Sequence changes in a minibinder designed against a Mycobacteriales ferredoxin

Target ferredoxin: MKVRVNPDRCVGNGICEAVAPELFIVEDDGQARLLVDDIPAAQHELATEAVQSCPAQALDILDTERRP

Starting binder, 82 residues: SVRRAVEELIEIDMDLGIAYKADPKSAEARAAARRFRAARDAAMKEIEDNPDPNSAEFRLYVRIYEAMVRNGNRKIRKIENQ

Predicted starting complex, target first:
Amino acid sequence: MKVRVNPDRCVGNGICEAVAPELFIVEDDGQARLLVDDIPAAQHELATEAVQSCPAQALDILDTERRP
Amino acid sequence: SVRRAVEELIEIDMDLGIAYKADPKSAEARAAARRFRAARDAAMKEIEDNPDPNSAEFRLYVRIYEAMVRNGNRKIRKIENQ
């Protein structure tokens, strides 16, 4: 699983950081950034919750193909 | 309630973020900064007045509040400092 930030939508409110602080951070430029390239399977549900909680709808889940 | 106060703050923070991205020197950005300050202070009061720290929901809303305040205060400082 990968998550992308839409810079046009993101306003940097920090809700994703609050929900999943090990996966998201808001930088000083007011944009959310991923702390990891691939979301560990153990954190997929938490990452999904953070994406769904974003009030700006600035986070997109990219489909992960089959695991190896 | 804490939930209502934080959810209202989320809406006001959205307005602040939009105005800030468009033009942090605008009258709209300054007005949004004042509304954010008022909502931030109201939500803090609800958190302080609510003695029920036992729910996971309460703890989540406090973390959301803290993150939004940290990030919103950064925008306000830039708006007010030119």

The site on the target comprised the Cys10 to Gly14 loop, the helical residues Ile15, Glu17, Ala18 and Val19, the strands and loop from Val26 to Gln31, and Pro55 and Ala56. The binder faced it with helices 1 and 3. Every structure and binding outcome here was computed, and nothing was measured. Mutations always refer to the binder, and each variant was compared with the baseline, the best design up to that point.

Asp13Asn + Lys21Asp + Met68Arg + Lys75Ala probably left the binder holding the target far less tightly in the model. No reliable pose emerged. Lys21 had hydrogen bonded to the target backbone at Pro7, Asp8 and Cys10, and Lys75 at Val11 and Gly12. Neither aspartate nor alanine can donate such side-chain bonds, a plausible cost, although the two residues against target Asn13 changed as well.

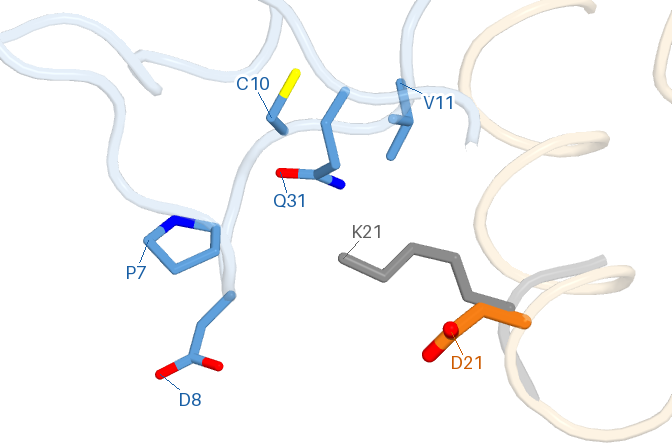
Lys21Asp near target Pro7, Asp8, Cys10 and Val11, laid onto the baseline pose, with the old side chain gray, the new one orange and the target blue. Each close-up shows one of several predicted models, with close polar atoms joined by dashes; the text follows the consensus of the predictions, so the two can differ.

For Met14Tyr + Lys21Arg + Asn71Ala + Arg74Tyr, much weaker binding was computed. The complex could not be modelled with confidence. Met14 had rested on target Pro55 and Ala56, Asn71 on Val26, and Arg74 had formed a salt bridge with Asp28. Position 21 kept its charge, but that bridge became impossible and the shapes at 14 and 71 changed considerably.

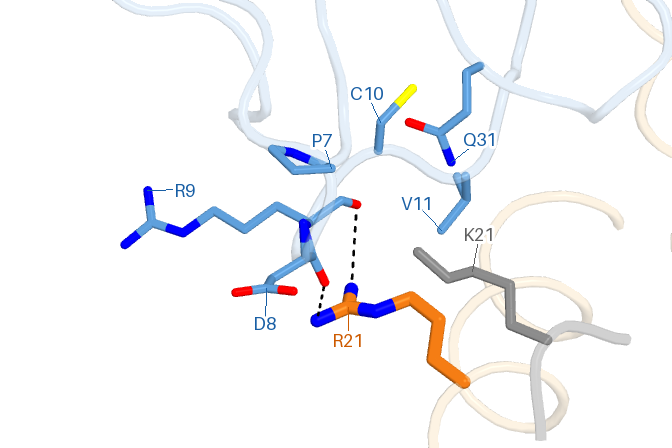
Lys21Arg beside target residues Pro7 to Val11.

Glu66Arg gave a predicted binder about equivalent to the baseline, and was not kept. Neither side chain made steady contact with the target, which may be why a full charge reversal mattered so little.

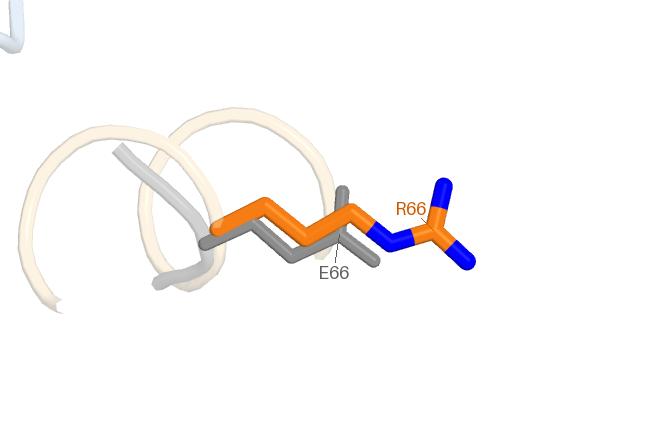
Glu66Arg, with no target residue close enough to draw.

Arg74Tyr alone was predicted to loosen binding. Arginine had both lain against target Asp28 and paired with its charge, and with neutral tyrosine there was no dependable pose. This single change suggested that the salt bridge helped anchor helix 3.

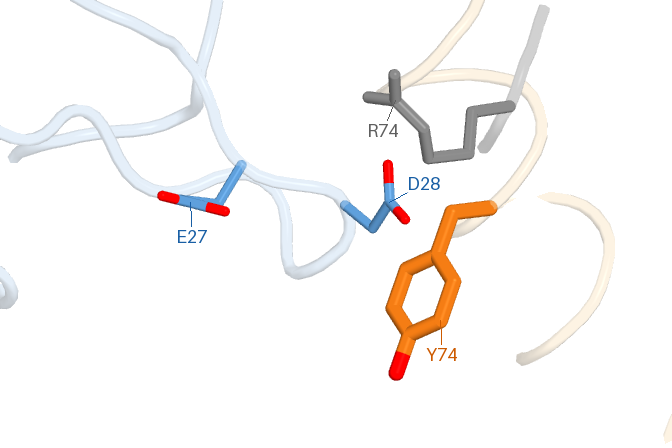
Arg74Tyr near target Glu27 and Asp28.

The calculation for Ile18Leu + Lys21Leu + Ala67Glu + Lys78Leu gave weaker binding. The binder's placement became uncertain. Leucine could not reproduce Lys21's hydrogen bonds, and glutamate put a negative charge where Ala67 had met target Gly14, near the acidic Glu17. Either could have hurt, while Ile18 and Lys78 had only grazed the target.

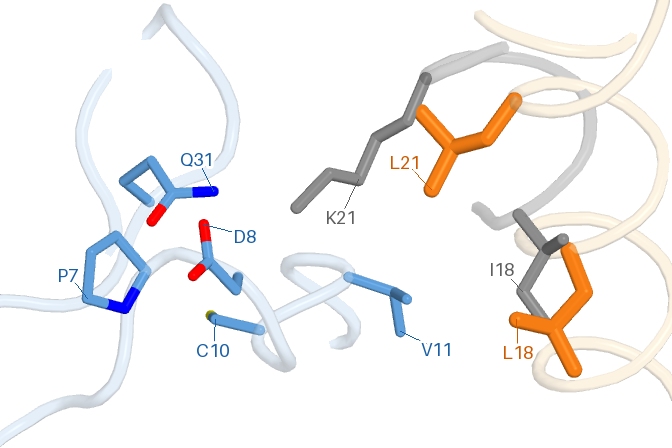
Lys21Leu and Ile18Leu near target Pro7, Asp8, Cys10 and Val11.

With Arg63Lys, predicted binding matched the baseline, which stayed in place. Arginine had packed against target Ala18 and hydrogen bonded to its backbone, whereas lysine hardly reached it. Binder Arg74 also lost its packing on Asp28, though not its salt bridge. Those lost contacts were apparently dispensable.

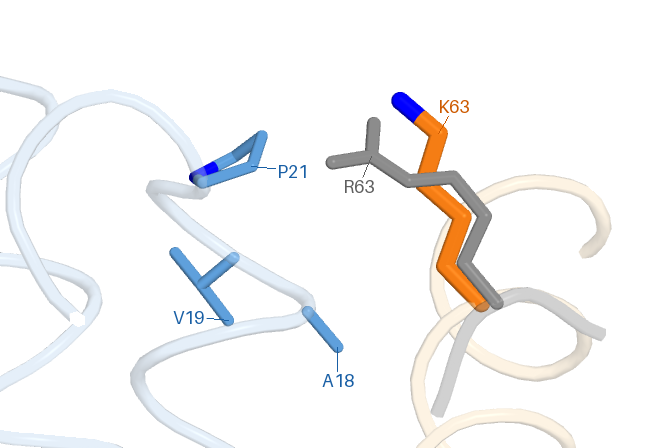
Arg63Lys near target Ala18, Val19 and Pro21.

Leu60Ser + Asn71Leu + Arg74Lys + Lys75Glu was expected to weaken binding greatly. No convincing pose was found. Glutamate at 75 would face backbone carbonyls of target Val11 and Gly12 with nothing to donate, a likely penalty. The simultaneous changes opposite target Val19, Val26 and Asp28 left it unclear whether lysine could stand in for Arg74.

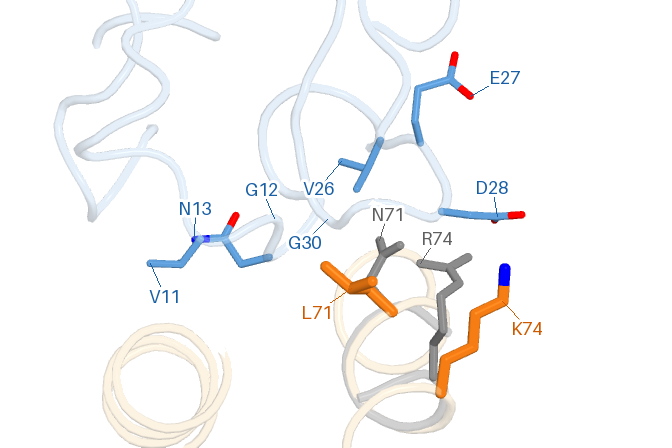
Asn71Leu and Arg74Lys near target Gly12, Asn13, Val26 and Asp28, laid onto the baseline pose.

Weaker binding was computed for Ile18Phe + Ala67Val + Met68Ser + Arg70Asp. Here too the pose was unresolved. Arg70 had formed a salt bridge with target Glu17, so aspartate presumably turned attraction into repulsion. Serine also offered less surface than Met68 to target Asn13, and the individual effects could not be separated.

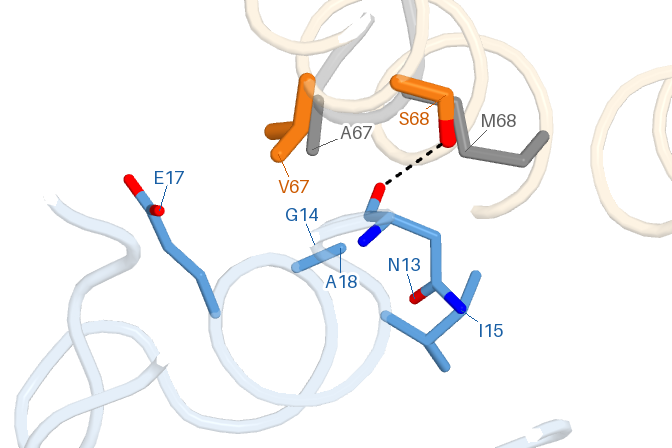
Ala67Val and Met68Ser near target Asn13, Gly14, Ile15 and Ala18.

Met14Arg + Arg63Ile + Ile64Trp + Met68Asn yielded a far looser binder in the prediction. It had no trustworthy pose. Arginine brought charge to the nonpolar target residues Pro55 and Ala56, and tryptophan may have been too large where Ile64 had fitted against Ile15 and Ala18. The contacts of Arg63 and Met68 were disturbed too.

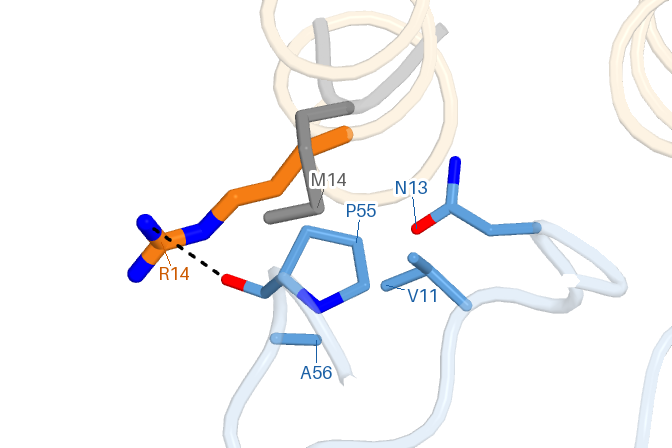
Met14Arg near target Val11, Asn13, Pro55 and Ala56.

Ile18Arg + Lys21Trp + Ile64Met + Ala67Ile was predicted to make binding tighter, and became the baseline. Trp21 traded lysine's hydrogen bonds for one to the backbone of target Val11, and packed against Val11 and Gly30. Ile67 extended alanine's contact with target Gly14 to Glu17 and Ala18. Met64 still covered target Ile15 and Ala18, and Arg18 only brushed Val11, as isoleucine had.

Elsewhere, binder Leu60 settled against target Val19, and Asn71 gained hydrogen bonds to the backbone of Gly12 and Asn13. A closer overall fit seemed the likely explanation, though no one mutation could be credited. Lysine at 21 was evidently replaceable in this combination.

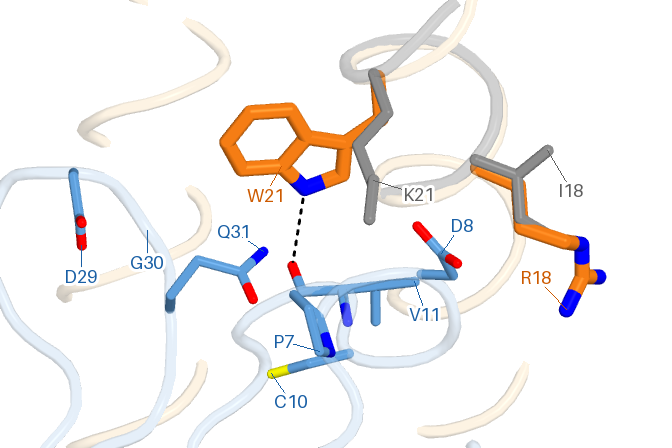
Lys21Trp and Ile18Arg near target Cys10, Val11, Asp29 and Gly30.

Computed binding for Lys25Ala was tighter, and the mutation was carried forward. This loop position had no steady contact with the target before or after, so the contacts did not explain the gain.

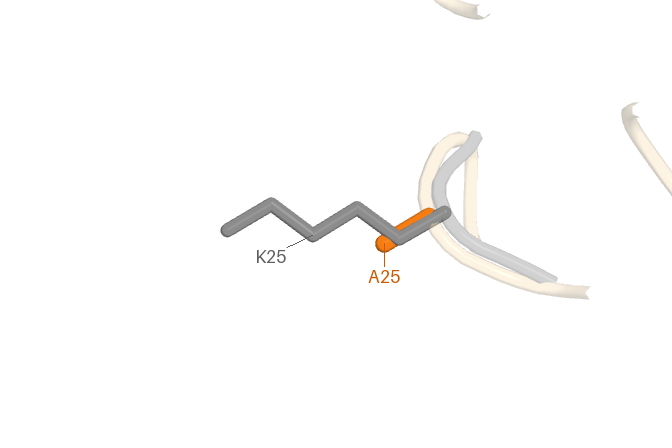
Lys25Ala, with no target residue within drawing range.

Ile10Leu + Arg18Met + Met64Leu + Met68Ile produced a much looser predicted binder. Leu10 kept target Ile15 and Pro55 and added Asn13, while Ile68 packed on Ile15 where methionine had skimmed Asn13. Met18, like arginine, scarcely met Val11. However, Leu64 lost target Ile15, retaining only Ala18, and binder Trp21 lost its hydrogen bond to Val11. Side-chain shape seemed to matter here, beyond simply being hydrophobic.

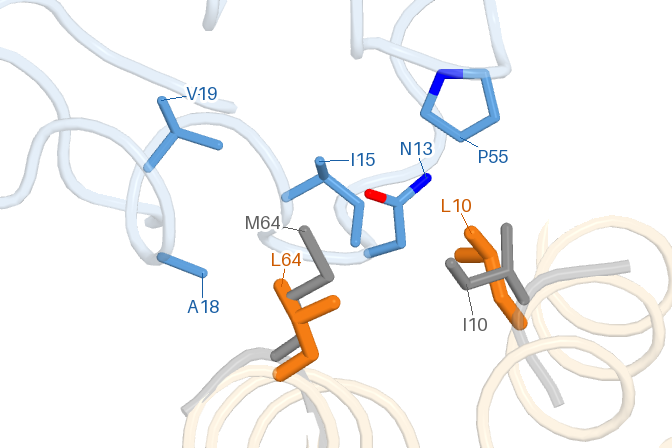
Ile10Leu and Met64Leu near target Asn13, Ile15, Ala18 and Pro55.

Gly17Phe + Met64Phe + Ile67Tyr + Lys75Val left the expected binding far weaker. The model gave no firm pose. Three aromatic rings arrived where smaller residues had faced target Val11, Gly14, Ile15 and Ala18, and may have held the helices away. Valine also could not make Lys75's hydrogen bond to the Val11 backbone.

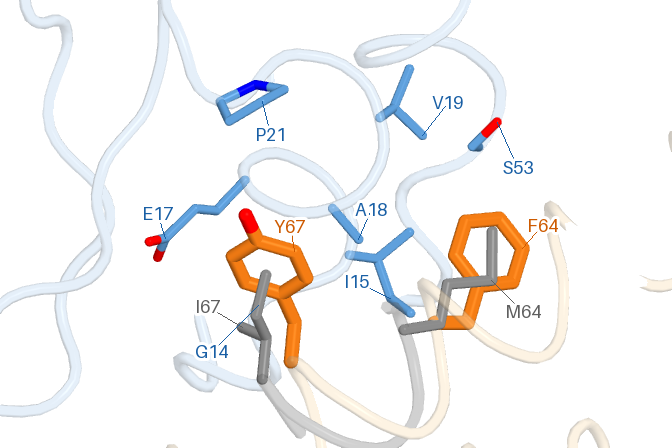
Ile67Tyr and Met64Phe near target Gly14, Ile15, Glu17 and Ala18.

For Val6Ile + Ala43Val + Pro51Ala + Glu66Lys, the computed result was tighter binding, and all four joined the baseline. None contacted the target steadily, before or after. An effect on the binder's own fold or net charge was conceivable, but the contacts offered no explanation.

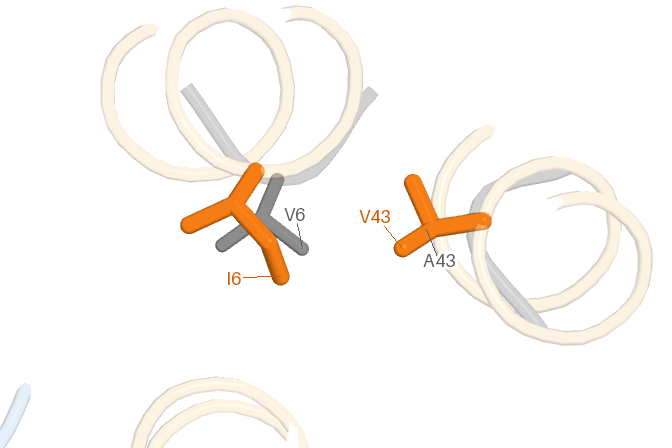
Val6Ile and Ala43Val, with no target residue near enough to show.

Ile10Thr + Met14Phe + Ile67Arg + Asn71Tyr gave a binder predicted to be far looser. Arg67 kept isoleucine's contacts and added a salt bridge to target Glu17. Tyr71 hydrogen bonded to Glu17 and packed on Gly14 and Val26, and Trp21 reached Asp29. Yet Asn71's bonds to the target backbone were gone, Thr10 lost Ile15, and Phe14 lost Pro55. Binder Asp13 and Arg63 also stopped packing on target Asn13 and Ala18. The new contacts apparently could not repay those losses.

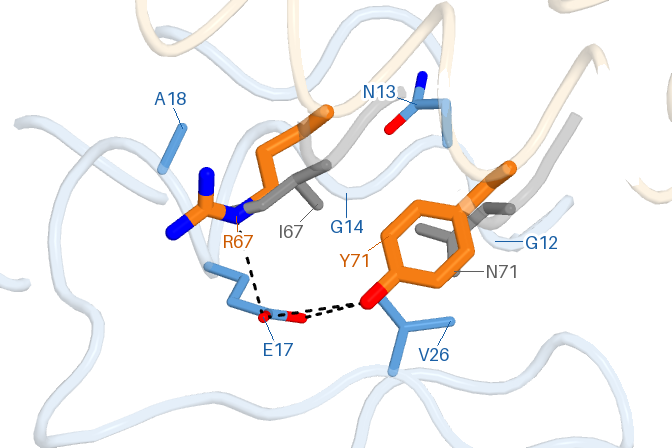
Asn71Tyr and Ile67Arg near target Gly12, Asn13, Glu17 and Val26.

Arg18Glu + Arg70Lys + Arg74Phe + Lys78Glu was predicted to weaken binding sharply. No pose could be assigned confidently. Phenylalanine removed the salt bridge to target Asp28, echoing Arg74Tyr, and two new glutamates faced an already acidic surface. Whether Lys70 could have maintained the bridge to target Glu17 remained unknown.

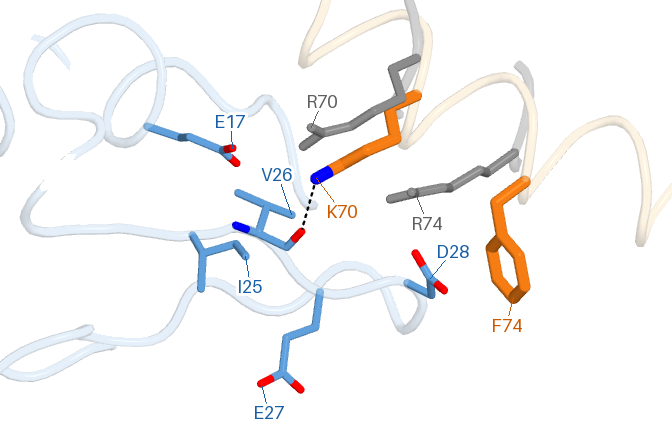
Arg70Lys and Arg74Phe near target Glu17, Val26, Glu27 and Asp28.

The best design therefore carried Val6Ile + Ile18Arg + Lys21Trp + Lys25Ala + Ala43Val + Pro51Ala + Ile64Met + Glu66Lys + Ala67Ile. It had a confidently modelled interface and was predicted to bind far more tightly than the start.

Its sequence: SVRRAIEELIEIDMDLGRAYWADPASAEARAAARRFRAARDAVMKEIEDNADPNSAEFRLYVRMYKIMVRNGNRKIRKIENQ

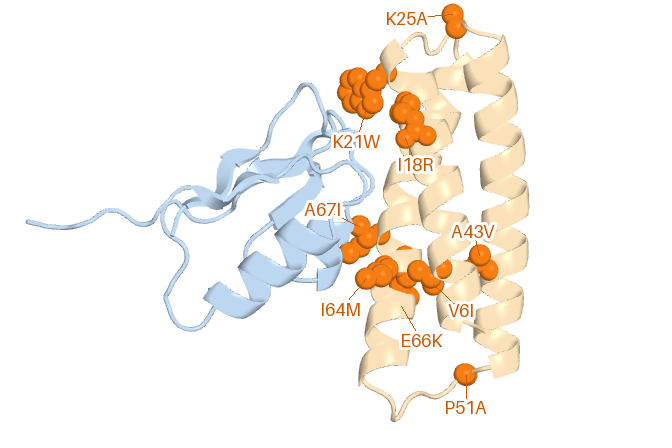
The whole final complex, target pale blue and binder pale orange, with side chains that differ from the start as orange spheres.

Overall, the predictions favored a close-fitting nonpolar center: binder Ile10 and Met14 over target Ile15, Pro55 and Ala56, and Met64, Ile67 and Met68 along target Asn13 to Ala18, with Asp13 also against Asn13. They favored hydrogen bond donors facing the backbone of target Val11 to Asn13, supplied by Trp21, Asn71 and Lys75. The target's acidic Glu17 and Asp28 were matched by Arg70 and Arg74, the latter supported by a single mutation. Position 63 tolerated lysine, and changes away from the interface also improved predicted binding.

The predictions disfavored losing the charge at 74, placing acidic residues toward this site, putting aromatic rings at 14, 64 or 67, and giving up packing on target Ile15 or the backbone bonds of Asn71 and Lys75. Apart from the result at 74, those warnings came from combined mutations, so they applied more firmly to the combinations than to any one residue.